The target is a cupin domain protein from Pseudomonadota. Its site spans several strands and the loops beside them, where a pair of phenylalanines neighbors a mixture of acidic and basic side chains.

Target sequence: MPFIDLDEVCEEFVTPKHSTAFGRLVTGEQVELGVLRYKKGEGAEPHQHPHEQIFLVLSGVVRATLGGEVRDLHKGQVMHVPPNLLHGIRILEDAEVISAKGIVDGVGHRI

The starting binder is an antibody Fv: VH: EVQLVQSGAEVKKPGASVKVSCKASGYTFLLYGIYWVRQAPGQGLEWIGEIDPLNGDTNFNEKFKSRATLTVDTSTSTAYLELSSLRSEDTAVYYCARDIGLAYWGQGTLVTVSS VL: DIQMTQSPSSLSASVGDRVTITCKASQNIKFYLAWFQQKPGKAPKGLIRSAVILLSGVPSRFSGSGSGTDFTLTISSLQPEDFATYYCQQYDDDPLTFGQGTKVEIK

Predicted complex (target, then binder):
Amino acid sequence: MPFIDLDEVCEEFVTPKHSTAFGRLVTGEQVELGVLRYKKGEGAEPHQHPHEQIFLVLSGVVRATLGGEVRDLHKGQVMHVPPNLLHGIRILEDAEVISAKGIVDGVGHRI
Amino acid sequence: EVQLVQSGAEVKKPGASVKVSCKASGYTFLLYGIYWVRQAPGQGLEWIGEIDPLNGDTNFNEKFKSRATLTVDTSTSTAYLELSSLRSEDTAVYYCARDIGLAYWGQGTLVTVSS
Amino acid sequence: DIQMTQSPSSLSASVGDRVTITCKASQNIKFYLAWFQQKPGKAPKGLIRSAVILLSGVPSRFSGSGSGTDFTLTISSLQPEDFATYYCQQYDDDPLTFGQGTKVEIK
Repeated sequence: MPFIDLDEVCEEFVTPKHSTAFGRLVTGEQVELGVLRYKKGEGAEPHQHPHEQIFLVLSGVVRATLGGEVRDLHKGQVMHVPPNLLHGIRILEDAEVISAKGIVDGVGHRI
Repeated sequence: EVQLVQSGAEVKKPGASVKVSCKASGYTFLLYGIYWVRQAPGQGLEWIGEIDPLNGDTNFNEKFKSRATLTVDTSTSTAYLELSSLRSEDTAVYYCARDIGLAYWGQGTLVTVSS
Repeated sequence: DIQMTQSPSSLSASVGDRVTITCKASQNIKFYLAWFQQKPGKAPKGLIRSAVILLSGVPSRFSGSGSGTDFTLTISSLQPEDFATYYCQQYDDDPLTFGQGTKVEIK
């Protein structure tokens, strides 16, 4: 269906190999949108993938590693992850985020 | 490989202080919090507190807040726990750990408090 | 403070047995629960996070289940190296608190 109500999308652990993200995914053909939540102290181990990713903080505080740089992201702040750039996160305050990720070989976040 | 290597065993008298070190390697030190936990003989595990290596912010179990100090030295990737006004009931193995799920633990430091 | 109660406090089992350990929280902690293994004289070793997610390098015979207040660690086929004490830990709210432990002994 081209119109989707997130309330009808089941929550899941979206990338359990690399992150603790829990939330809802809307999967398109070329891009996938995640509405994800994290508990303080959770996050994603540093990793890389061919997928371009844009990560927006809606609430809370997210410590981001991108390449060699570390920065704490707050509400309204964005991390742009180019393809194959090493990145990771740690949650400093319970957070809700939007993650837009490219689809490569039919797979977005579920890597 | 992630490693947390702690300082050696200590014997202290009541009223003294102890400082335990925890040297981290194999990961980006600034990215992860350092948690401190102790285990008294024959007892379970008890959380002491945590420190954010990037900015030095701490969070403590209220039981220890008045006597515990957590610090880091980012140049050596080392975290420290200092516990003051020691009593015999502070005899325990003290552990540092990384991640809130405590996936990686130091080897422990036995602190014995006896007169 | 959130109290964590493990059952049983100890059990005896044979190699190949299915072992089940439970952990009960005094309030809803959602899925913010971890399991650890500790052998005598050794530091604890993480097994499971988020109640159900197996940590890297942990054998697939270990699994976790549950949410809310009732949680279970299962060892599907006990191996000689699995004789240890197992702890649960909640991280939903401060202070972080642990179960009292369950000792798994050879029969």

Every structure and effect here is a prediction, and nothing was measured. Numbering is sequential along each chain, and binder residues are marked heavy or light.

The first design, heavy L31D/L54D with light R49T, scores far below the start. Both leucines, in CDR-H1 and CDR-H2, rest against target R63, while light R49, in the framework, hydrogen bonds to the backbone of target P16 and S19. Aspartates might seem natural partners for arginine, but the variant cannot be placed reliably, perhaps because shorter side chains sacrifice those contacts.

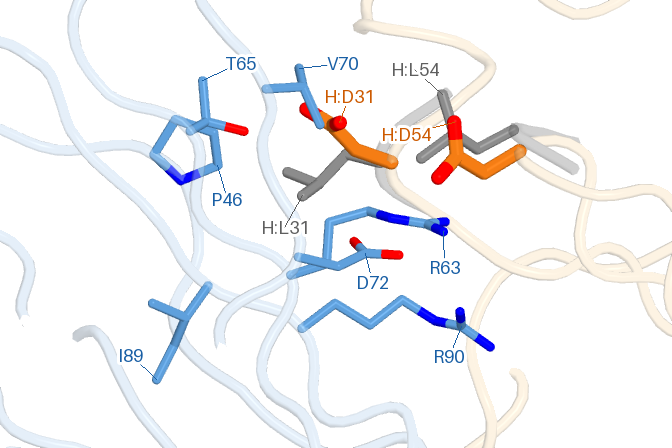
Heavy L31D/L54D laid onto the earlier pose near target R63 and V70, with old side chains gray, new ones orange and target residues blue. Here and below, any dashes link polar atoms that lie close in one sampled model; the text goes by what most predictions agree on, which may be fewer bonds.

Heavy Y32K/Y35R/N59F is predicted to impair binding severely. The CDR-H1 tyrosines originally hydrogen bond to target E45 and R90, respectively, and heavy N59 in CDR-H2 grazes target K40. No dependable pose emerges, and added positive charge near target R90 is one possible cause.

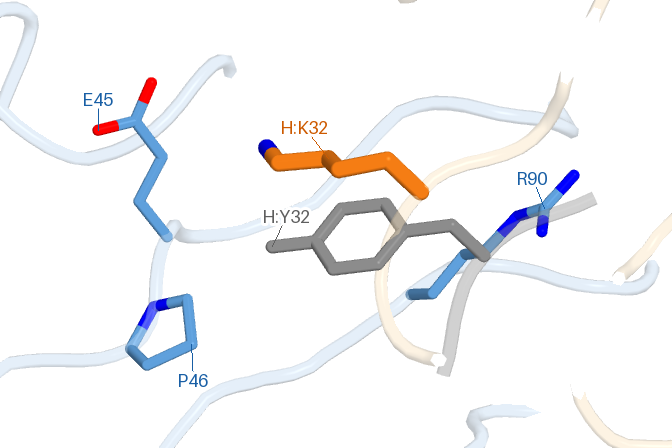
Heavy Y32K beside target E45, P46 and R90.

Heavy I100V scores level with the start, which remains the running best. Either side chain at this CDR-H3 position lies against target G41, so isoleucine's extra carbon appears to contribute little.

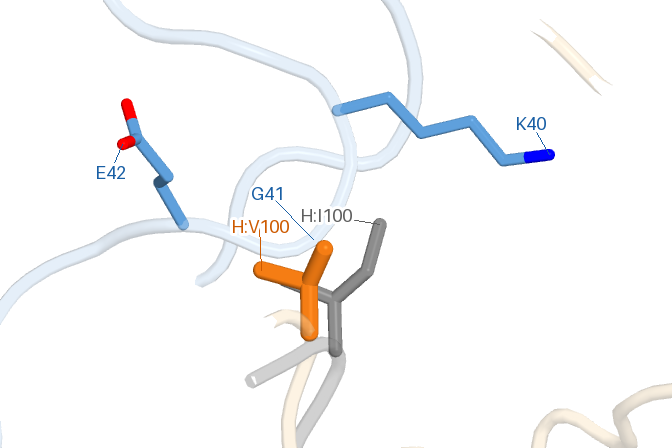
Heavy I100V with target K40, G41 and E42.

Heavy L31N/L54R with light Y32W is far inferior by the score. One substitution puts an arginine where leucine meets target R63, inviting repulsion. Another enlarges the CDR-L1 ring that sits on target K39 and E42. The new arrangement is too uncertain to show which matters.

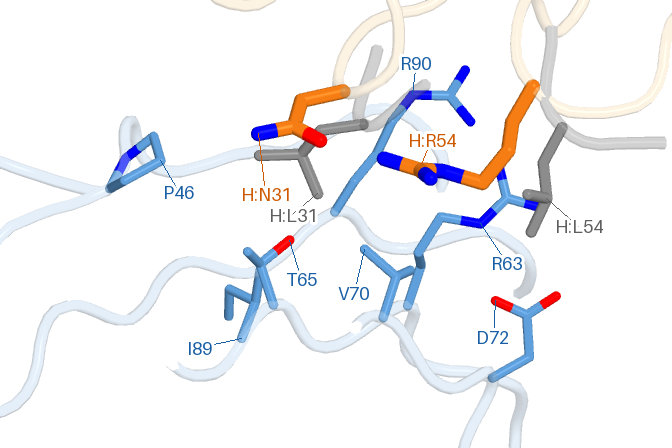
Heavy L31N/L54R around target R63, T65 and V70.

Heavy L54F with light Y32H/D92R is expected to reduce affinity. In the start, light D92 of CDR-L3 holds target K39 through a salt bridge and a backbone hydrogen bond. Reversing its charge plausibly spoils that pairing, though two packing residues also change and the variant has no trustworthy pose.

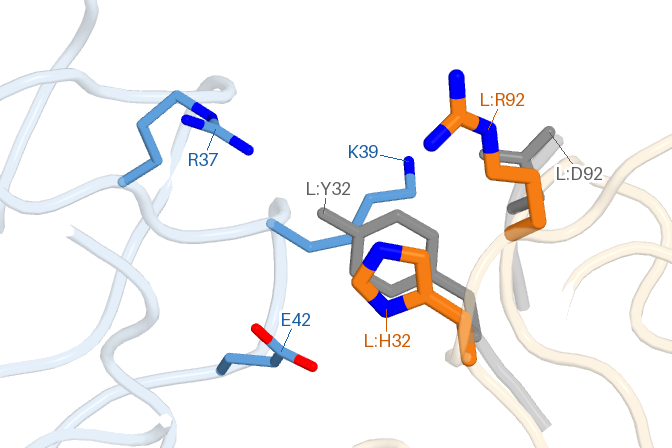
Light Y32H/D92R near target R37, K39 and E42.

Light I53H is predicted to be highly damaging. The CDR-L2 isoleucine leans on target F13, and replacing it is enough to leave the binder's placement unresolved. That aromatic surface probably prefers a branched hydrocarbon to a polar ring.

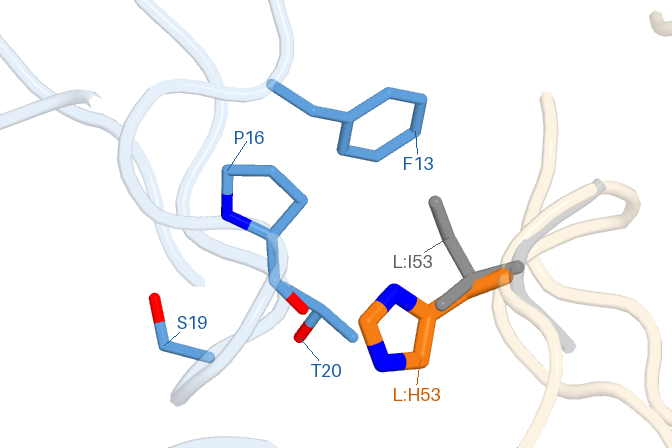
Light I53H with target F13, P16 and T20.

Heavy G101H is predicted to improve binding and becomes the running best. Glycine makes no lasting target contact from this CDR-H3 position, whereas histidine lies against target E42 and hydrogen bonds to it, apparently filling unused space. Light Y91 also gains a hydrogen bond to target E42, and light K30 no longer sits near the like charge of target K39.

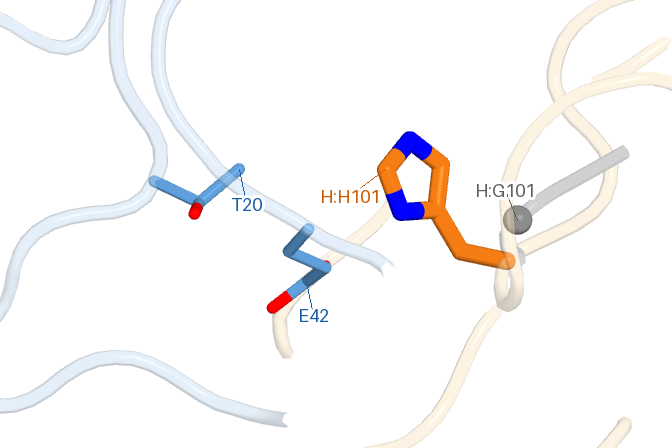
Heavy G101H beside target T20 and E42.

Heavy D99R scores below this new running best. It removes a CDR-H3 acid from beside target E45, and the arginine settles against target G41. However, heavy I100 loses its contact with that glycine and heavy H101 lets go of target E42. Disturbing the neighbors may cost more than relieving the repulsion earns.

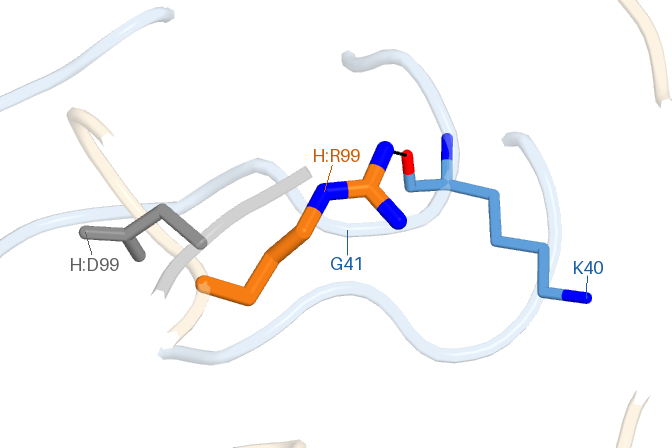
Heavy D99R next to target K40 and G41.

Heavy D99R with light K30N/F31H is also inferior by the score. In CDR-L1, the asparagine only brushes target R37, and the histidine keeps phenylalanine's contacts with target F13 and F22. The arginine again takes over target G41 while heavy H101 leaves target E42, suggesting the same difficulty in CDR-H3.

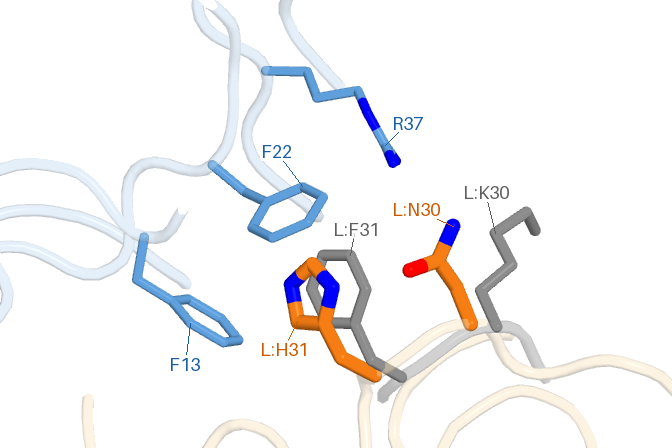
Light K30N/F31H with target F13, F22 and R37.

Heavy Y32D/I100M with light S50M is predicted to be tolerated, leaving the running best unchanged. The pose shifts, and heavy D32 forms a salt bridge with target R90 in place of tyrosine's hydrogen bond to target E45. Heavy M100 touches target K40 and G41, while light position 50, in CDR-L2, moves from target F13 to K39 and E42. These contacts may offset heavy H101's lost hold on target E42.

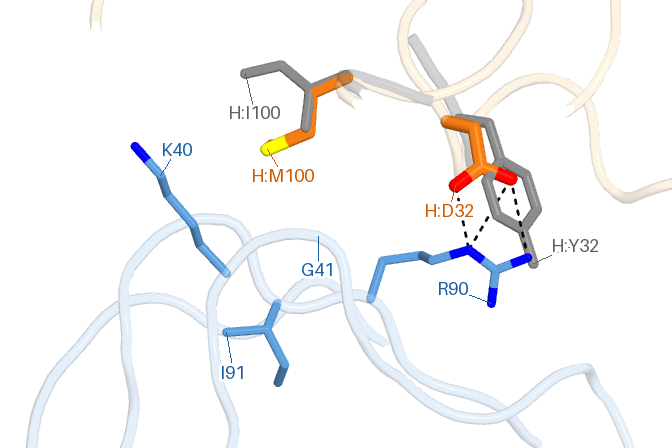
Heavy Y32D/I100M near target K40, G41 and R90, with the old binder laid onto the new pose.

Heavy I100D is predicted to impair binding. Packing against target G41 and E42 gives way to an acid near target E45, and heavy H101 parts from target E42. New salt bridges elsewhere, to target K40 and R90, apparently do not compensate.

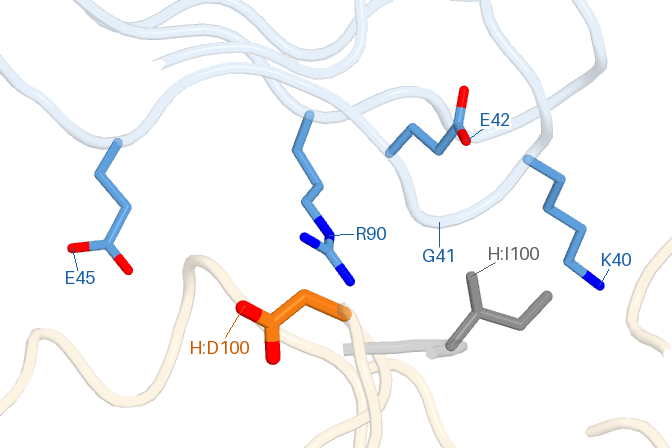
Heavy I100D among target G41, E42 and E45.

Heavy D99R/I100D with light F31H scores above the running best and replaces it. Each heavy substitution scores poorly alone, so context matters: together they preserve the loop's net charge, which may help. Light H31 keeps the contacts with target F13 and F22, heavy L30 regains a backbone hydrogen bond to target R63, and heavy L31 settles against target R63 and V70. The contacts explain this only partly, since heavy R99 and D100 sit near like charges, target K40 and E45, and heavy H101 loses its hydrogen bond to target E42.

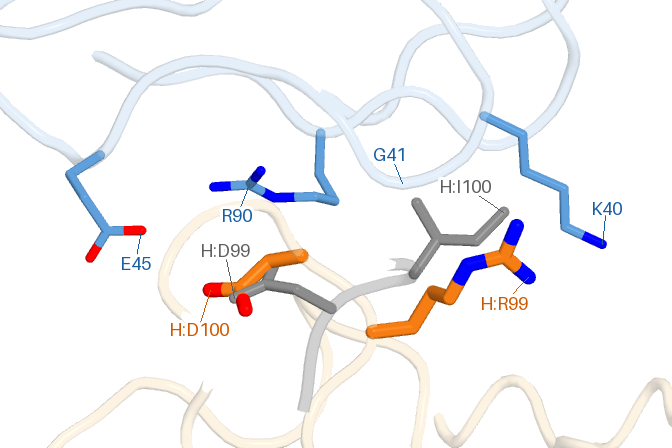
Heavy D99R/I100D near target K40 and E45, with the old binder laid onto the new pose.

Heavy L30D with light K30N/V52S is expected to enhance affinity, and all three are carried forward. Heavy D30 in CDR-H1 retains the backbone hydrogen bond to target R63. Light N30 removes a positive charge that has returned to the vicinity of target K39, while light S52 in CDR-L2 reduces valine's contact with target F13 to a graze. Light Y32 gains a hydrogen bond to target R37. That bond and the eased repulsion are plausible reasons, but no single substitution can take the credit.

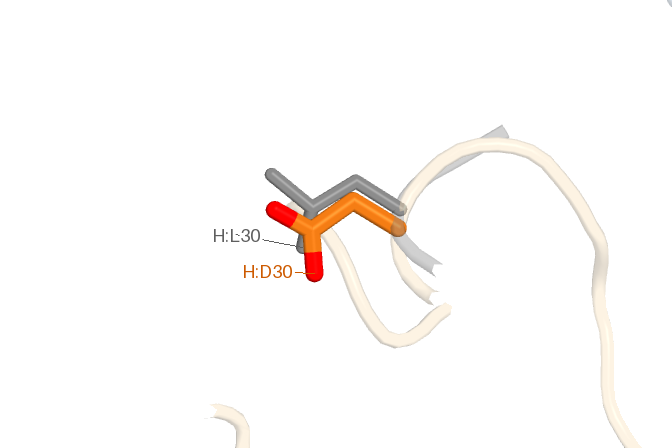
Heavy L30D, with no target residue close enough to be drawn.

Heavy R99E with light Y32R/D92Y falls far below the running best by the score. Glutamate could suit target K40, but the light substitutions remove the salt bridge to target K39 and put arginine where tyrosine meets target R37 and K39. Repulsion there may be why no convincing pose appears.

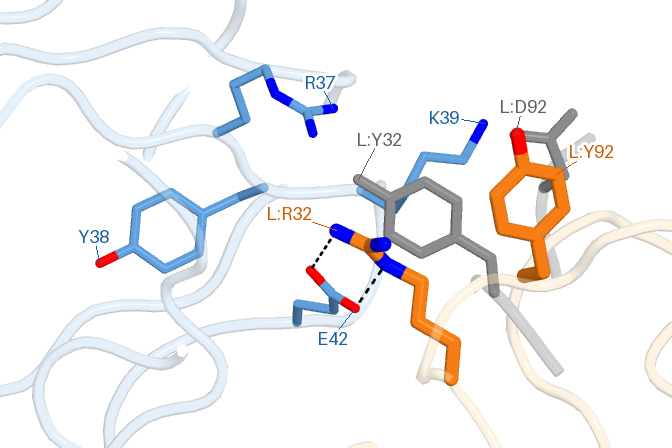
Light Y32R/D92Y beside target R37, K39 and E42.

Heavy P53S/L54E/H101N is predicted to be very damaging. Heavy position 53, in CDR-H2, makes no stable target contact either way. Heavy E54 gains a salt bridge to target R63 but approaches the acidic target D72. In the running best, heavy H101 now rests on target T20 and G43 and hydrogen bonds to target R90, whereas asparagine scarcely reaches target E45. Both the repulsion and the lost ring could contribute.

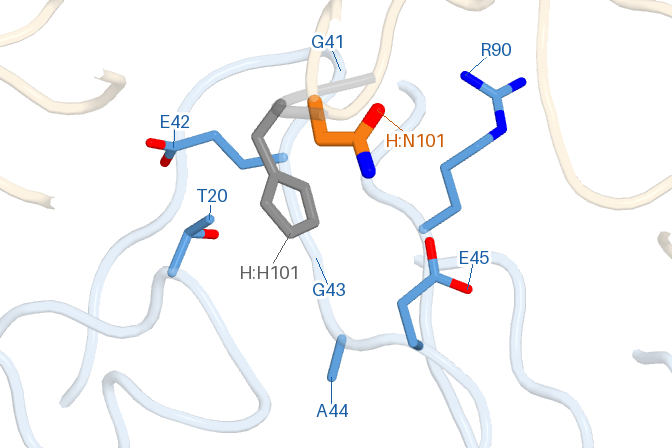
Heavy H101N among target T20, G43, E45 and R90.

Heavy D30E/Y32R with light Y32M is expected to reduce affinity sharply. Besides lengthening the acid whose backbone meets target R63, it removes two tyrosines that both pack and hydrogen bond: the heavy one at target E45 and R90, the light one at target R37, K39 and E42. Their loss is the likelier cause, although the new contacts cannot be modelled reliably.

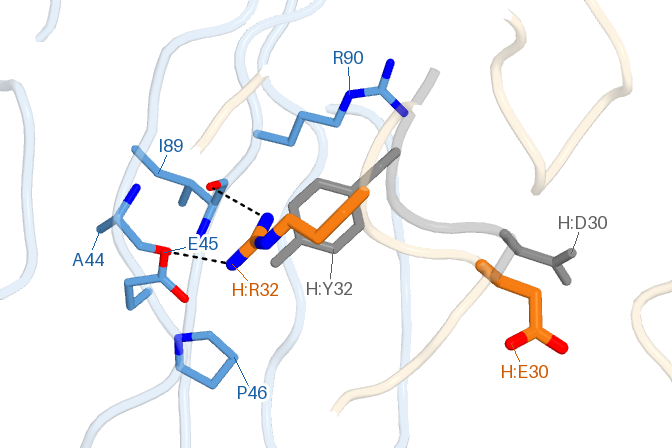
Heavy D30E/Y32R near target E45, P46 and R90.

The best design overall carries heavy L30D/D99R/I100D/G101H and light K30N/F31H/V52S. It scores far above the start and has a confidently predicted interface.

Final sequence: VH: EVQLVQSGAEVKKPGASVKVSCKASGYTFDLYGIYWVRQAPGQGLEWIGEIDPLNGDTNFNEKFKSRATLTVDTSTSTAYLELSSLRSEDTAVYYCARRDHLAYWGQGTLVTVSS VL: DIQMTQSPSSLSASVGDRVTITCKASQNINHYLAWFQQKPGKAPKGLIRSASILLSGVPSRFSGSGSGTDFTLTISSLQPEDFATYYCQQYDDDPLTFGQGTKVEIK

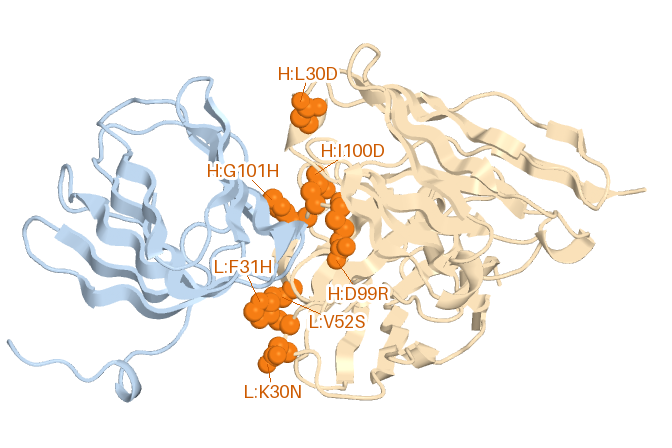
The final complex, with the target pale blue, the binder pale orange and side chains that differ from the start as orange spheres.

The predictions favor a binder that combines packing with locally matched charges. On the heavy chain, that means leucines at 31 and 54 against target R63, tyrosine at 32, and a histidine at 101 that both packs and hydrogen bonds. Heavy E50, D52 and R98 pair with target K40, R63 and E45, respectively. On the light chain, they favor hydrophobic I53 and a ring at 31 against target F13, R49 reaching the target's backbone, and Y32 and D92 around target K39.

They disfavor histidine at light 53, extra positive charge near target K39 or R90, and replacement of heavy L54 or light Y32, although only the first is tested in isolation. In CDR-H3, they favor treating neighbors as a unit: heavy D99R and I100D are each predicted to hurt alone, yet to help when combined alongside light F31H.